The surface that this antibody Fv covered on its target, a helix-turn-helix DNA binding domain protein, had two parts: a largely helical patch of mixed polar and nonpolar residues, and a long loop rich in aspartate and glutamate.

Target sequence: MTDLKVLDGAIAELAGVFGDGMTADHVGAKFTCSEADTIARLLVLAGHKDDAVNWLIGHAQGDEAEDSHFTYDEADPDDEGRILTEAELVEYVEGLAL

Starting design: VH: QVQLVQSGAEVKKPGASVKVSCKAFGYTFLRHSIHWVRQAPGQGLEWVGWIRPRIGKTNYAQKFQGRVTMTRDTSISTAYMELSRLRSDDTAVYYCARSNHEPYALDIWGQGTMVTVSS VL: DIQMTQSPSSVSASVGDRVTIACRASESIQEDLNWYQQRPGKAPQLLIYAASILESGVPSRFSGSGSGTDFTLTINSLQPEDFATYYCQQSKRHDSTFGGGTKLEIK

Predicted starting complex, target first:
Amino acid sequence: MTDLKVLDGAIAELAGVFGDGMTADHVGAKFTCSEADTIARLLVLAGHKDDAVNWLIGHAQGDEAEDSHFTYDEADPDDEGRILTEAELVEYVEGLAL
Amino acid sequence: QVQLVQSGAEVKKPGASVKVSCKAFGYTFLRHSIHWVRQAPGQGLEWVGWIRPRIGKTNYAQKFQGRVTMTRDTSISTAYMELSRLRSDDTAVYYCARSNHEPYALDIWGQGTMVTVSS
Amino acid sequence: DIQMTQSPSSVSASVGDRVTIACRASESIQEDLNWYQQRPGKAPQLLIYAASILESGVPSRFSGSGSGTDFTLTINSLQPEDFATYYCQQSKRHDSTFGGGTKLEIK
């Protein structure tokens, strides 16, 4: 039987790993948006929202127009688009907890 | 109309390479990855890999690592798959397909390119 | 690799029948499961994405359900054009994989 305090501590350690900007920047794009969101959702539900956002900032560096952490004006075929800003990712992460 | 048009059938000997093209029409090429999927005669579908159109990043199934190269030319909206060191069990129809947003379903498929590897 | 197991590998049915095809993932893929139909000699066509959402133009007699590891494709009231091979595909990971296929034959 896993003690919830032990589990919370383990999740806090994961938050430190995935929420580290150097780590997120170097490995984040190796994950799909669905995989990256699974990690971010765990972190936000466990009270580590800032780490979830840092993780997705790094992951999103590899996103393109078909991906979840990217935006473009669908009405403008010349808009190359961009990855979501930090403020937009904060809202995105909050949506994962619902 | 949205479509993917592939190059014609190829017959190759073992040890050779083949390069199949896939030209996109009717949509913004830079907004969708191109996947390659093959099907040996009488067999199921086998995912080979994908290429991201804007930056050219690729991801290959482990089985094809070191033998497949996917490229694209954005100026002519065309993706390519090259498979080297061909073996007889590479005989298959090779499809290109466009993915869409999450969950990256393959919503448009090319007509397929038969690659036959025989001695 | 996430392995996708389809069952049955083939099924014989009559026009008007209800058919259910199963797809199981070796680990959770949430709803990142897509279904394709392939008629003989043709390229596959997308039927269902995100486990349950019908692609535009797909008849409402097709439905998909499931989440996690267990998914089903159901065809209510089979039509002659539904005799084909059906594939599931996981897109949860960058290394996508297909199920082995289910061939639906006329009885």
């Amino acid at each position: 039987m896993t003690d919830l305090k032990v589990l919370d501590g383990a999740i806090a350690e994961l938050a430190g790993v995935f929420g580290d900007g150097m780590t997120a920047d170097h490995v984040g794009a190796k994950f799909t948006c669905s995989e990256a969101d699974t990690i971010a959702r765990l972190l936000v539900l466990a009270g580590h929202k800032d780490d979830a956002v840092n993780w997705l900032i790094g992951h999103a560096q590899g996103d393109e127009a078909e991906d979840s952490h990217f935006t473009y004006d669908e009405a403008d075929p010349d808009d190359e688009g961009r990855i979501l800003t930090e403020a937009e990712l904060v809202e995105y992460v909050e949506g994962l907890a619902l | 109309q949205v479509q993917l048009v592939q190059s014609g059938a190829e017959v190759k000997k073992p040890g050779a390479s083949v390069k199949v093209s896939c030209k996109a029409f009717g949509y913004t090429f830079l907004r969708h990855s191109i996947h390659w999927v093959r099907q040996a005669p009488g067999q199921g579908l086998e995912w080979v890999g994908w290429i991201r159109p804007r930056i050219g990043k690729t991801n290959y199934a482990q089985k094809f690592q070191g033998r497949v190269t996917m490229t694209r030319d954005t100026s002519i909206s065309t993706a390519y798959m090259e498979l080297s060191r061909l073996r007889s069990d590479d005989t298959a129809v090779y499809y290109c397909a466009r993915s869409n947003h999450e969950p990256y379903a393959l919503d448009i498929w090319g007509q397929g390119t038969m690659v036959t590897v025989s001695s | 690799d996430i392995q996708m197991t389809q069952s049955p590998s083939s099924v014989s049915a009559s026009v008007g029948d209800r058919v259910t095809i199963a797809c199981r993932a070796s680990e959770s893929i949430q709803e990142d499961l897509n279904w394709y139909q392939q008629r003989p000699g043709k390229a596959p066509q997308l039927l269902i994405y995100a486990a349950s959402i019908l692609e535009s133009g797909v008849p409402s007699r097709f439905s998909g359900s499931g989440s996690g590891t267990d998914f089903t494709l159901t065809i209510n009231s089979l039509q002659p054009e539904d005799f084909a091979t059906y594939y599931c595909q996981q897109s949860k990971r960058h290394d996508s994989t297909f199920g082995g296929g289910t061939k639906l034959e006329i009885k």

Binder residues are labelled HC for the heavy chain or LC for the light chain, and numbering runs sequentially along each chain. All structures and effects on binding were computed with a model, and none was measured.

In the starting design, the HC loops mainly faced the target's acidic loop, from Glu64 to Asp79, while the LC loops met the patch from Lys30 to Thr38. Each variant was built on and compared with the baseline, the best design up to that point.

## Variant 1: HC R52Y and LC R93T

Combining HC R52Y in CDR-H2 with LC R93T in CDR-L3 was expected to give a much weaker binder. HC Arg52 had formed salt bridges with target Glu66 and Asp67, and LC Arg93 another with target Glu35. The variant could not be placed reliably on the target. Neither tyrosine nor threonine is charged, so lost ion pairs were a likely cause, though the share of each mutation was unknown.

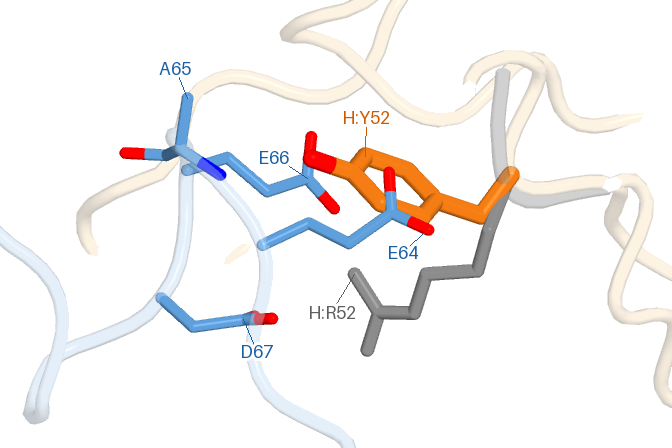
HC R52Y is laid onto the earlier design's pose near target Glu64, Glu66 and Asp67, with the old side chain gray, the new one orange and target residues blue. Throughout, dashed lines are the polar contacts of just the one model drawn; the text counts only contacts that most of the models share.

## Variant 2: HC R31S

With HC R31S in CDR-H1, the design was expected to be a far weaker binder. The arginine had rested against target Ala65 and Tyr72 and hydrogen-bonded to the backbone of Asp76 and Asp79. No dependable arrangement emerged for the serine variant. Serine can also donate a hydrogen bond, but it was probably too short to span this stretch of loop.

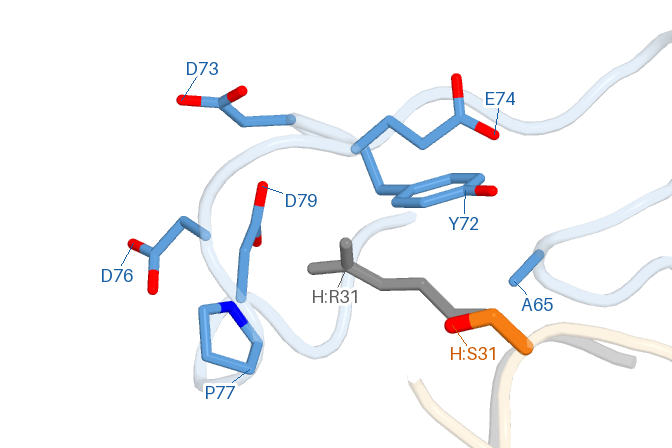
HC R31S is shown with target residues including Ala65, Tyr72, Asp76 and Asp79.

## Variant 3: HC S33D

A much weaker binder was expected from HC S33D, also in CDR-H1. The serine had hydrogen-bonded to target Glu66 through both its backbone and its side chain. The variant's binding geometry was uncertain, but replacing a hydroxyl donor with a carboxylate would plausibly cost a hydrogen bond and set two negative charges side by side.

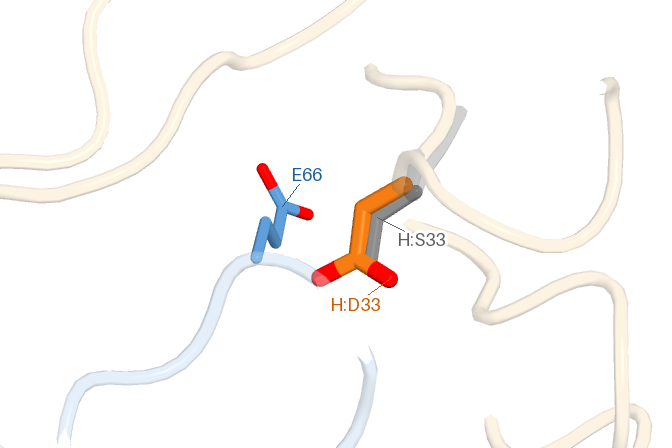
HC S33D appears beside target Glu66.

## Variant 4: HC P53R and LC R93K

The variant carrying HC P53R in CDR-H2 and LC R93K in CDR-L3 was expected to be a far weaker binder. HC Pro53 had only grazed target Glu64, whereas LC Arg93 had paired with target Glu35. The model offered no trustworthy complex. Removing the proline may have reshaped its loop, or lysine may have failed to reproduce the bonding geometry of arginine; the two effects could not be separated.

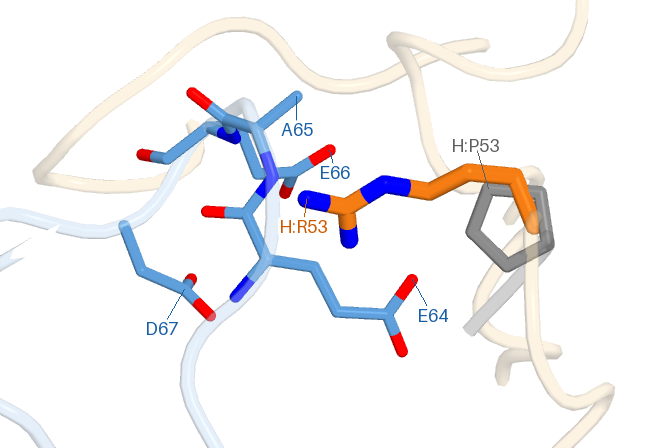
HC P53R is drawn with target Glu64, Ala65, Glu66 and Asp67.

## Variant 5: HC S99Y

HC S99Y, at the start of CDR-H3, was expected to make a much weaker binder. The serine had supplied another hydrogen bond to target Glu66, and the tyrosine variant had no well-defined position on the target. Several HC side chains converged on that glutamate, so a large aromatic ring may simply have lacked room.

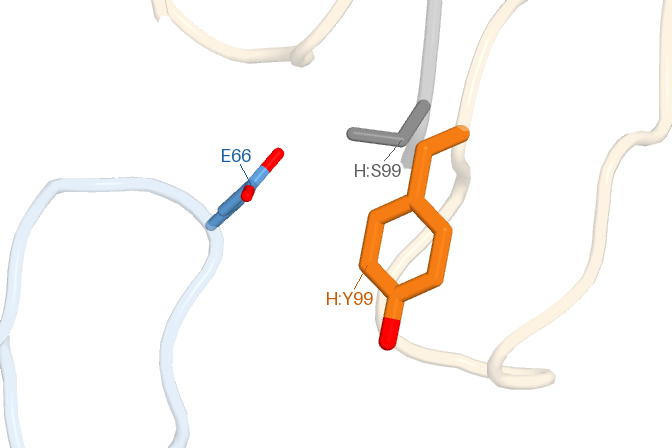
HC S99Y is shown next to target Glu66.

## Variant 6: HC R31F

After HC R31F in CDR-H1, the design was expected to be a weaker binder, although the loss was smaller than with serine. The new contacts could not be assigned with confidence. A phenyl ring might have retained some of the arginine's contact with target Ala65 and Tyr72, but it could not replace the hydrogen bonds to the loop backbone. The starting design remained the baseline.

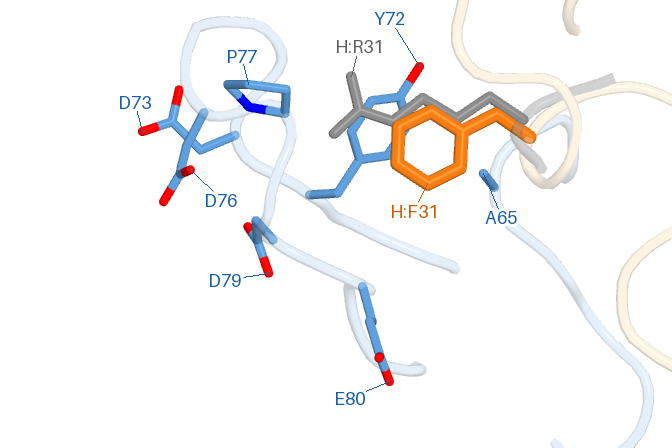
HC R31F appears among target residues including Ala65, Tyr72, Asp76 and Asp79.

## Variant 7: LC K92F

LC K92F in CDR-L3 was expected to yield a far stronger binder. The lysine had hydrogen-bonded to target Ser34 and Thr38 and leaned on Glu35. Phenylalanine kept this position's backbone hydrogen bond to target Thr32 and lay against Ser34 and Glu35. Both side-chain hydrogen bonds disappeared, as did one between LC Gln30 and target Ser34.

Exposed hydrogen bonds compete with water and often contribute little, so a rigid ring covering the helix may have been worth more than a flexible, charged side chain. This variant became the baseline.

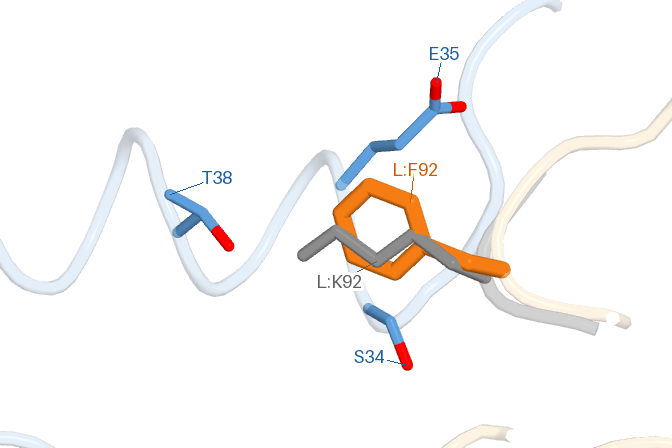
LC K92F is drawn with target Ser34, Glu35 and Thr38.

## Variant 8: HC S99N and HC Y104R

Together, HC S99N and HC Y104R in CDR-H3 were expected to produce a stronger binder. HC Asn99 preserved the hydrogen bond to target Glu66. Where HC Tyr104 had touched target Glu66 and hydrogen-bonded to Asp67, arginine formed salt bridges with both.

Elsewhere, HC Arg54 gained a salt bridge with target Glu64, and HC Arg31 a hydrogen bond to the backbone of target Asp73. HC Glu102 came against target Cys33 and lost its hydrogen bond to target Ser68. Better charge pairing was a plausible explanation, but neither mutation was tested alone. Both were carried forward.

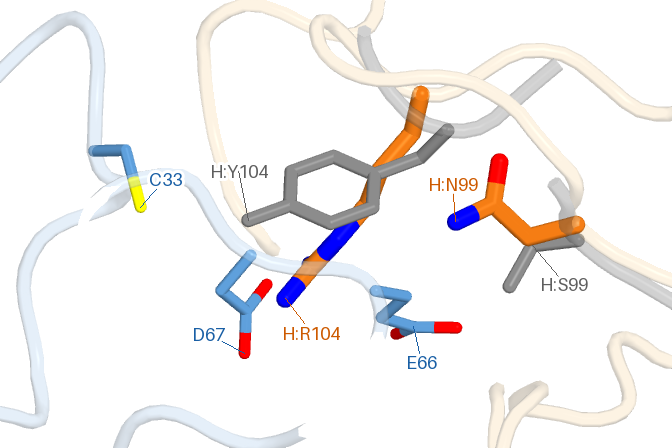
HC Y104R and HC S99N are shown with target Cys33, Glu66 and Asp67.

## Variant 9: HC R31E and HC K57R

Pairing HC R31E in CDR-H1 with HC K57R in CDR-H2 gave what was expected to be a much weaker binder. HC Arg31 had bonded to the backbone of target Asp73, Asp76 and Asp79, while HC Lys57 had made only marginal contact with target Ala29. The new complex was too uncertain to interpret. Repulsion between glutamate and the acidic loop would fit the earlier losses on replacing HC Arg31, although the second mutation may have contributed.

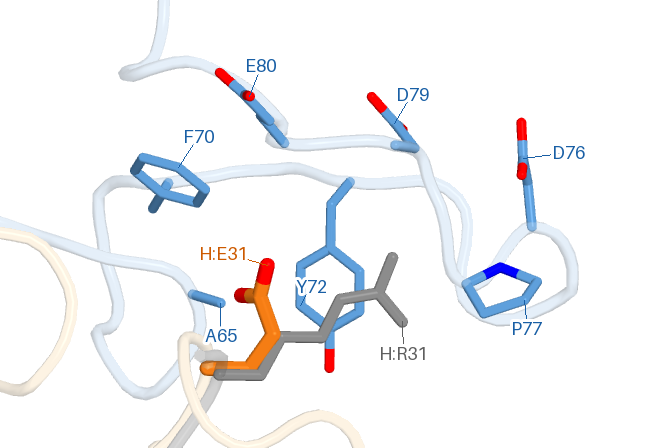
HC R31E is laid onto the earlier design's pose, with target residues including Tyr72, Asp76, Asp79 and Glu80.

## Variant 10: HC L30T

The HC L30T variant, altered in CDR-H1, was expected to be a comparable binder. Leucine and threonine each just brushed target Glu64, suggesting that this position contributed little to the interface. A hydrogen bond from LC His94 to the backbone of target Ala29 was lost without evident cost. The mutation was not retained.

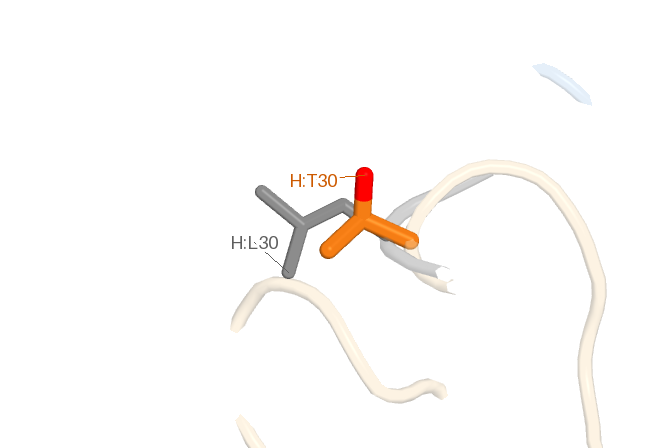
HC L30T is shown with no target residue close enough to be drawn.

## Variant 11: HC P103T

HC P103T in CDR-H3 was expected to leave a far weaker binder. The proline had scarcely reached target Ser34, and the variant could not be positioned reliably, so direct contacts did not explain the loss. Proline restricts backbone rotation, and here it may have held the loop in a shape that presented neighbouring side chains to the target.

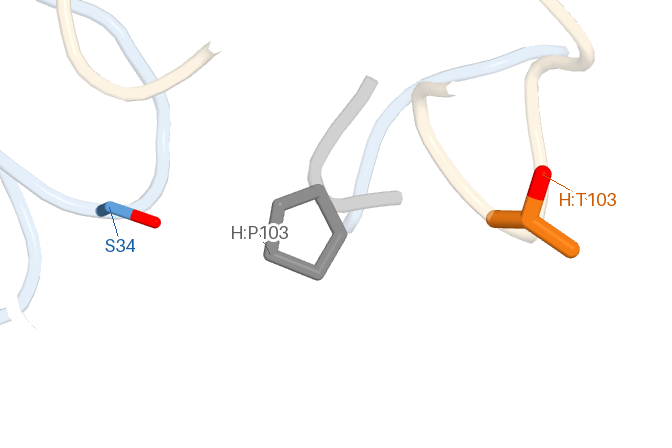
HC P103T is laid onto the earlier design's pose beside target Ser34.

## Variant 12: LC H94W

With LC H94W in CDR-L3, a stronger binder was expected. Histidine had contacted target Lys30, Phe31 and Thr32 and hydrogen-bonded to the backbone of Ala29 and Phe31. Tryptophan stayed against target Phe31 and Thr32 and bonded to the backbone of Lys30 instead, while HC Arg52 settled against target Glu66. The larger indole probably covered this patch better while still offering a hydrogen-bond donor. The mutation joined the baseline.

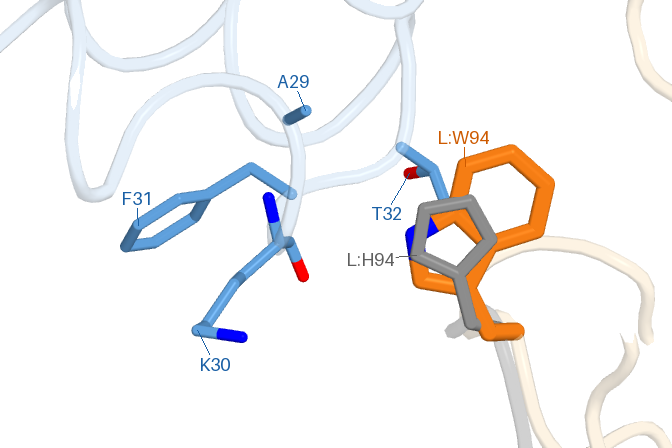
LC H94W appears with target Ala29, Lys30, Phe31 and Thr32.

## Variant 13: HC I55L and LC D32Q

HC I55L in CDR-H2 and LC D32Q in CDR-L1 were jointly expected to give a weaker binder. HC Ile55 had lightly touched target Glu64, whereas leucine made no consistent contact. LC Gln32 kept the aspartate's hydrogen bond to target Ser34 and also pressed against that residue. These small changes did not clearly explain the result, and neither mutation was kept.

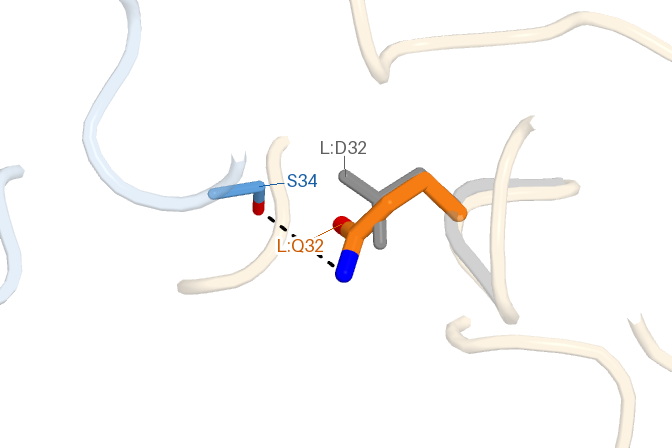
LC D32Q is drawn next to target Ser34.

## Variant 14: LC Q30D

For LC Q30D in CDR-L1, the expectation was a much weaker binder. In the baseline, the glutamine hydrogen-bonded to target Thr38, but aspartate found no lasting partner on the target. Its shorter side chain lacks an amide donor, which may explain the missing bond. Adding negative charge near a helix bearing target Glu35 may have deepened the loss.

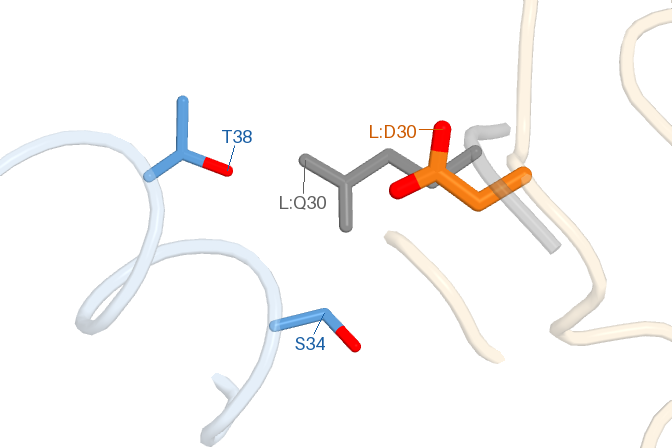
LC Q30D is shown with target Ser34 and Thr38.

## Variant 15: HC E102S

HC E102S in CDR-H3 was expected to give a binder of about equal strength. Glutamate had lain against target Cys33 and Ser68, with its charge close to that of Asp67. Serine touched target Asp67 and hydrogen-bonded to Ser68. Meanwhile, HC Arg52 gained a salt bridge with target Glu64 but lost its close fit against Glu66. Relief of repulsion may have been offset by lost contact, and the baseline stayed unchanged.

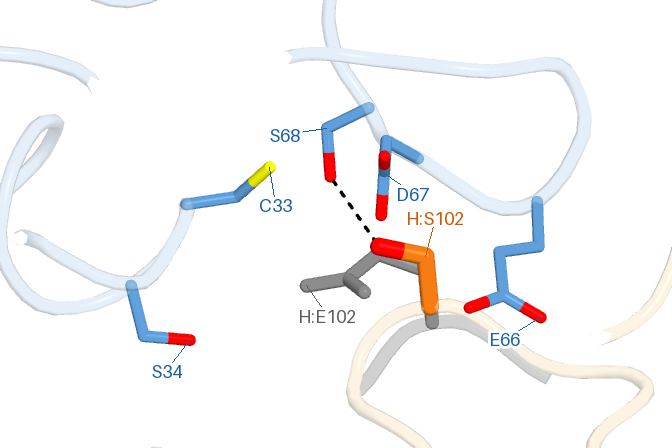
HC E102S appears with target residues including Cys33, Asp67 and Ser68.

## Variant 16: HC R52H

The variant with HC R52H in CDR-H2 was expected to be a far weaker binder. Histidine still touched target Glu64, but a hydrogen bond to Glu66 replaced the arginine's salt bridges with Glu66 and Asp67. A new hydrogen bond from HC Lys57 to the backbone of target Gly62, and contact between HC Glu102 and target Asp67, did not compensate. Like tyrosine, histidine is mostly uncharged at neutral pH, which suggested that this position needed a positive charge with long reach.

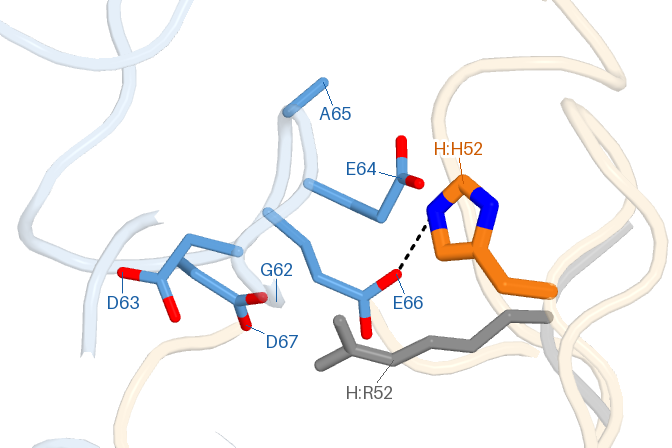
HC R52H is drawn with target residues Gly62 through Asp67.

## The best design

The best design was variant 12, which carried HC S99N, HC Y104R, LC K92F and LC H94W. It was expected to be a far stronger binder than the starting design, and its interface was predicted with confidence.

Final design: VH: QVQLVQSGAEVKKPGASVKVSCKAFGYTFLRHSIHWVRQAPGQGLEWVGWIRPRIGKTNYAQKFQGRVTMTRDTSISTAYMELSRLRSDDTAVYYCARNNHEPRALDIWGQGTMVTVSS VL: DIQMTQSPSSVSASVGDRVTIACRASESIQEDLNWYQQRPGKAPQLLIYAASILESGVPSRFSGSGSGTDFTLTINSLQPEDFATYYCQQSFRWDSTFGGGTKLEIK

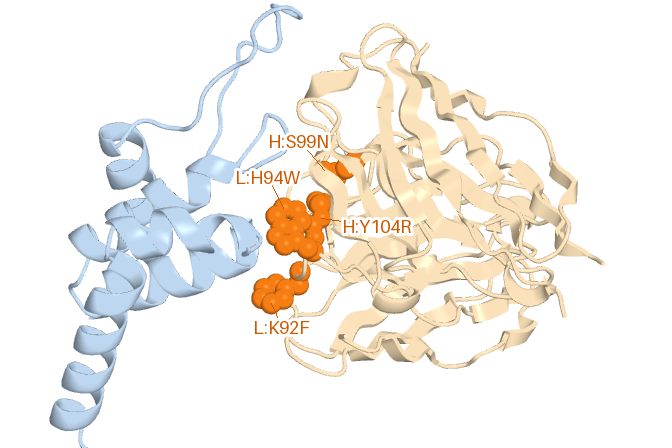
The whole final complex is shown with the target pale blue, the binder pale orange and the side chains that differ from the start as orange spheres.

## What this target wanted from a binder

Along the acidic loop, the predictions favored well-placed arginines: HC Arg31 against target Tyr72 and the nearby backbone, HC Arg52 pairing with target Glu66 and Asp67, and HC Arg54 pairing with target Glu64. Compact, neutral donors, HC Ser33 and HC Asn99, completed the surroundings of target Glu66. HC Arg104 was favored together with HC Asn99, although its salt bridges were not among the final model's main contacts.

On the helical patch, the predictions favored aromatic side chains, with LC Phe92 over target Ser34 and Glu35 and LC Trp94 over target Phe31 and Thr32. Beside them, the polar LC Gln30 and LC Asp32 hydrogen-bonded to target Thr38 and Ser34, respectively.

The predictions argued against replacing HC Arg31 or HC Arg52, putting aspartate at HC position 33 or LC position 30, placing a bulky ring at HC position 99, and removing HC Pro103 despite its slight contact. HC positions 30 and 102 each tolerated a small polar residue, but with no predicted gain.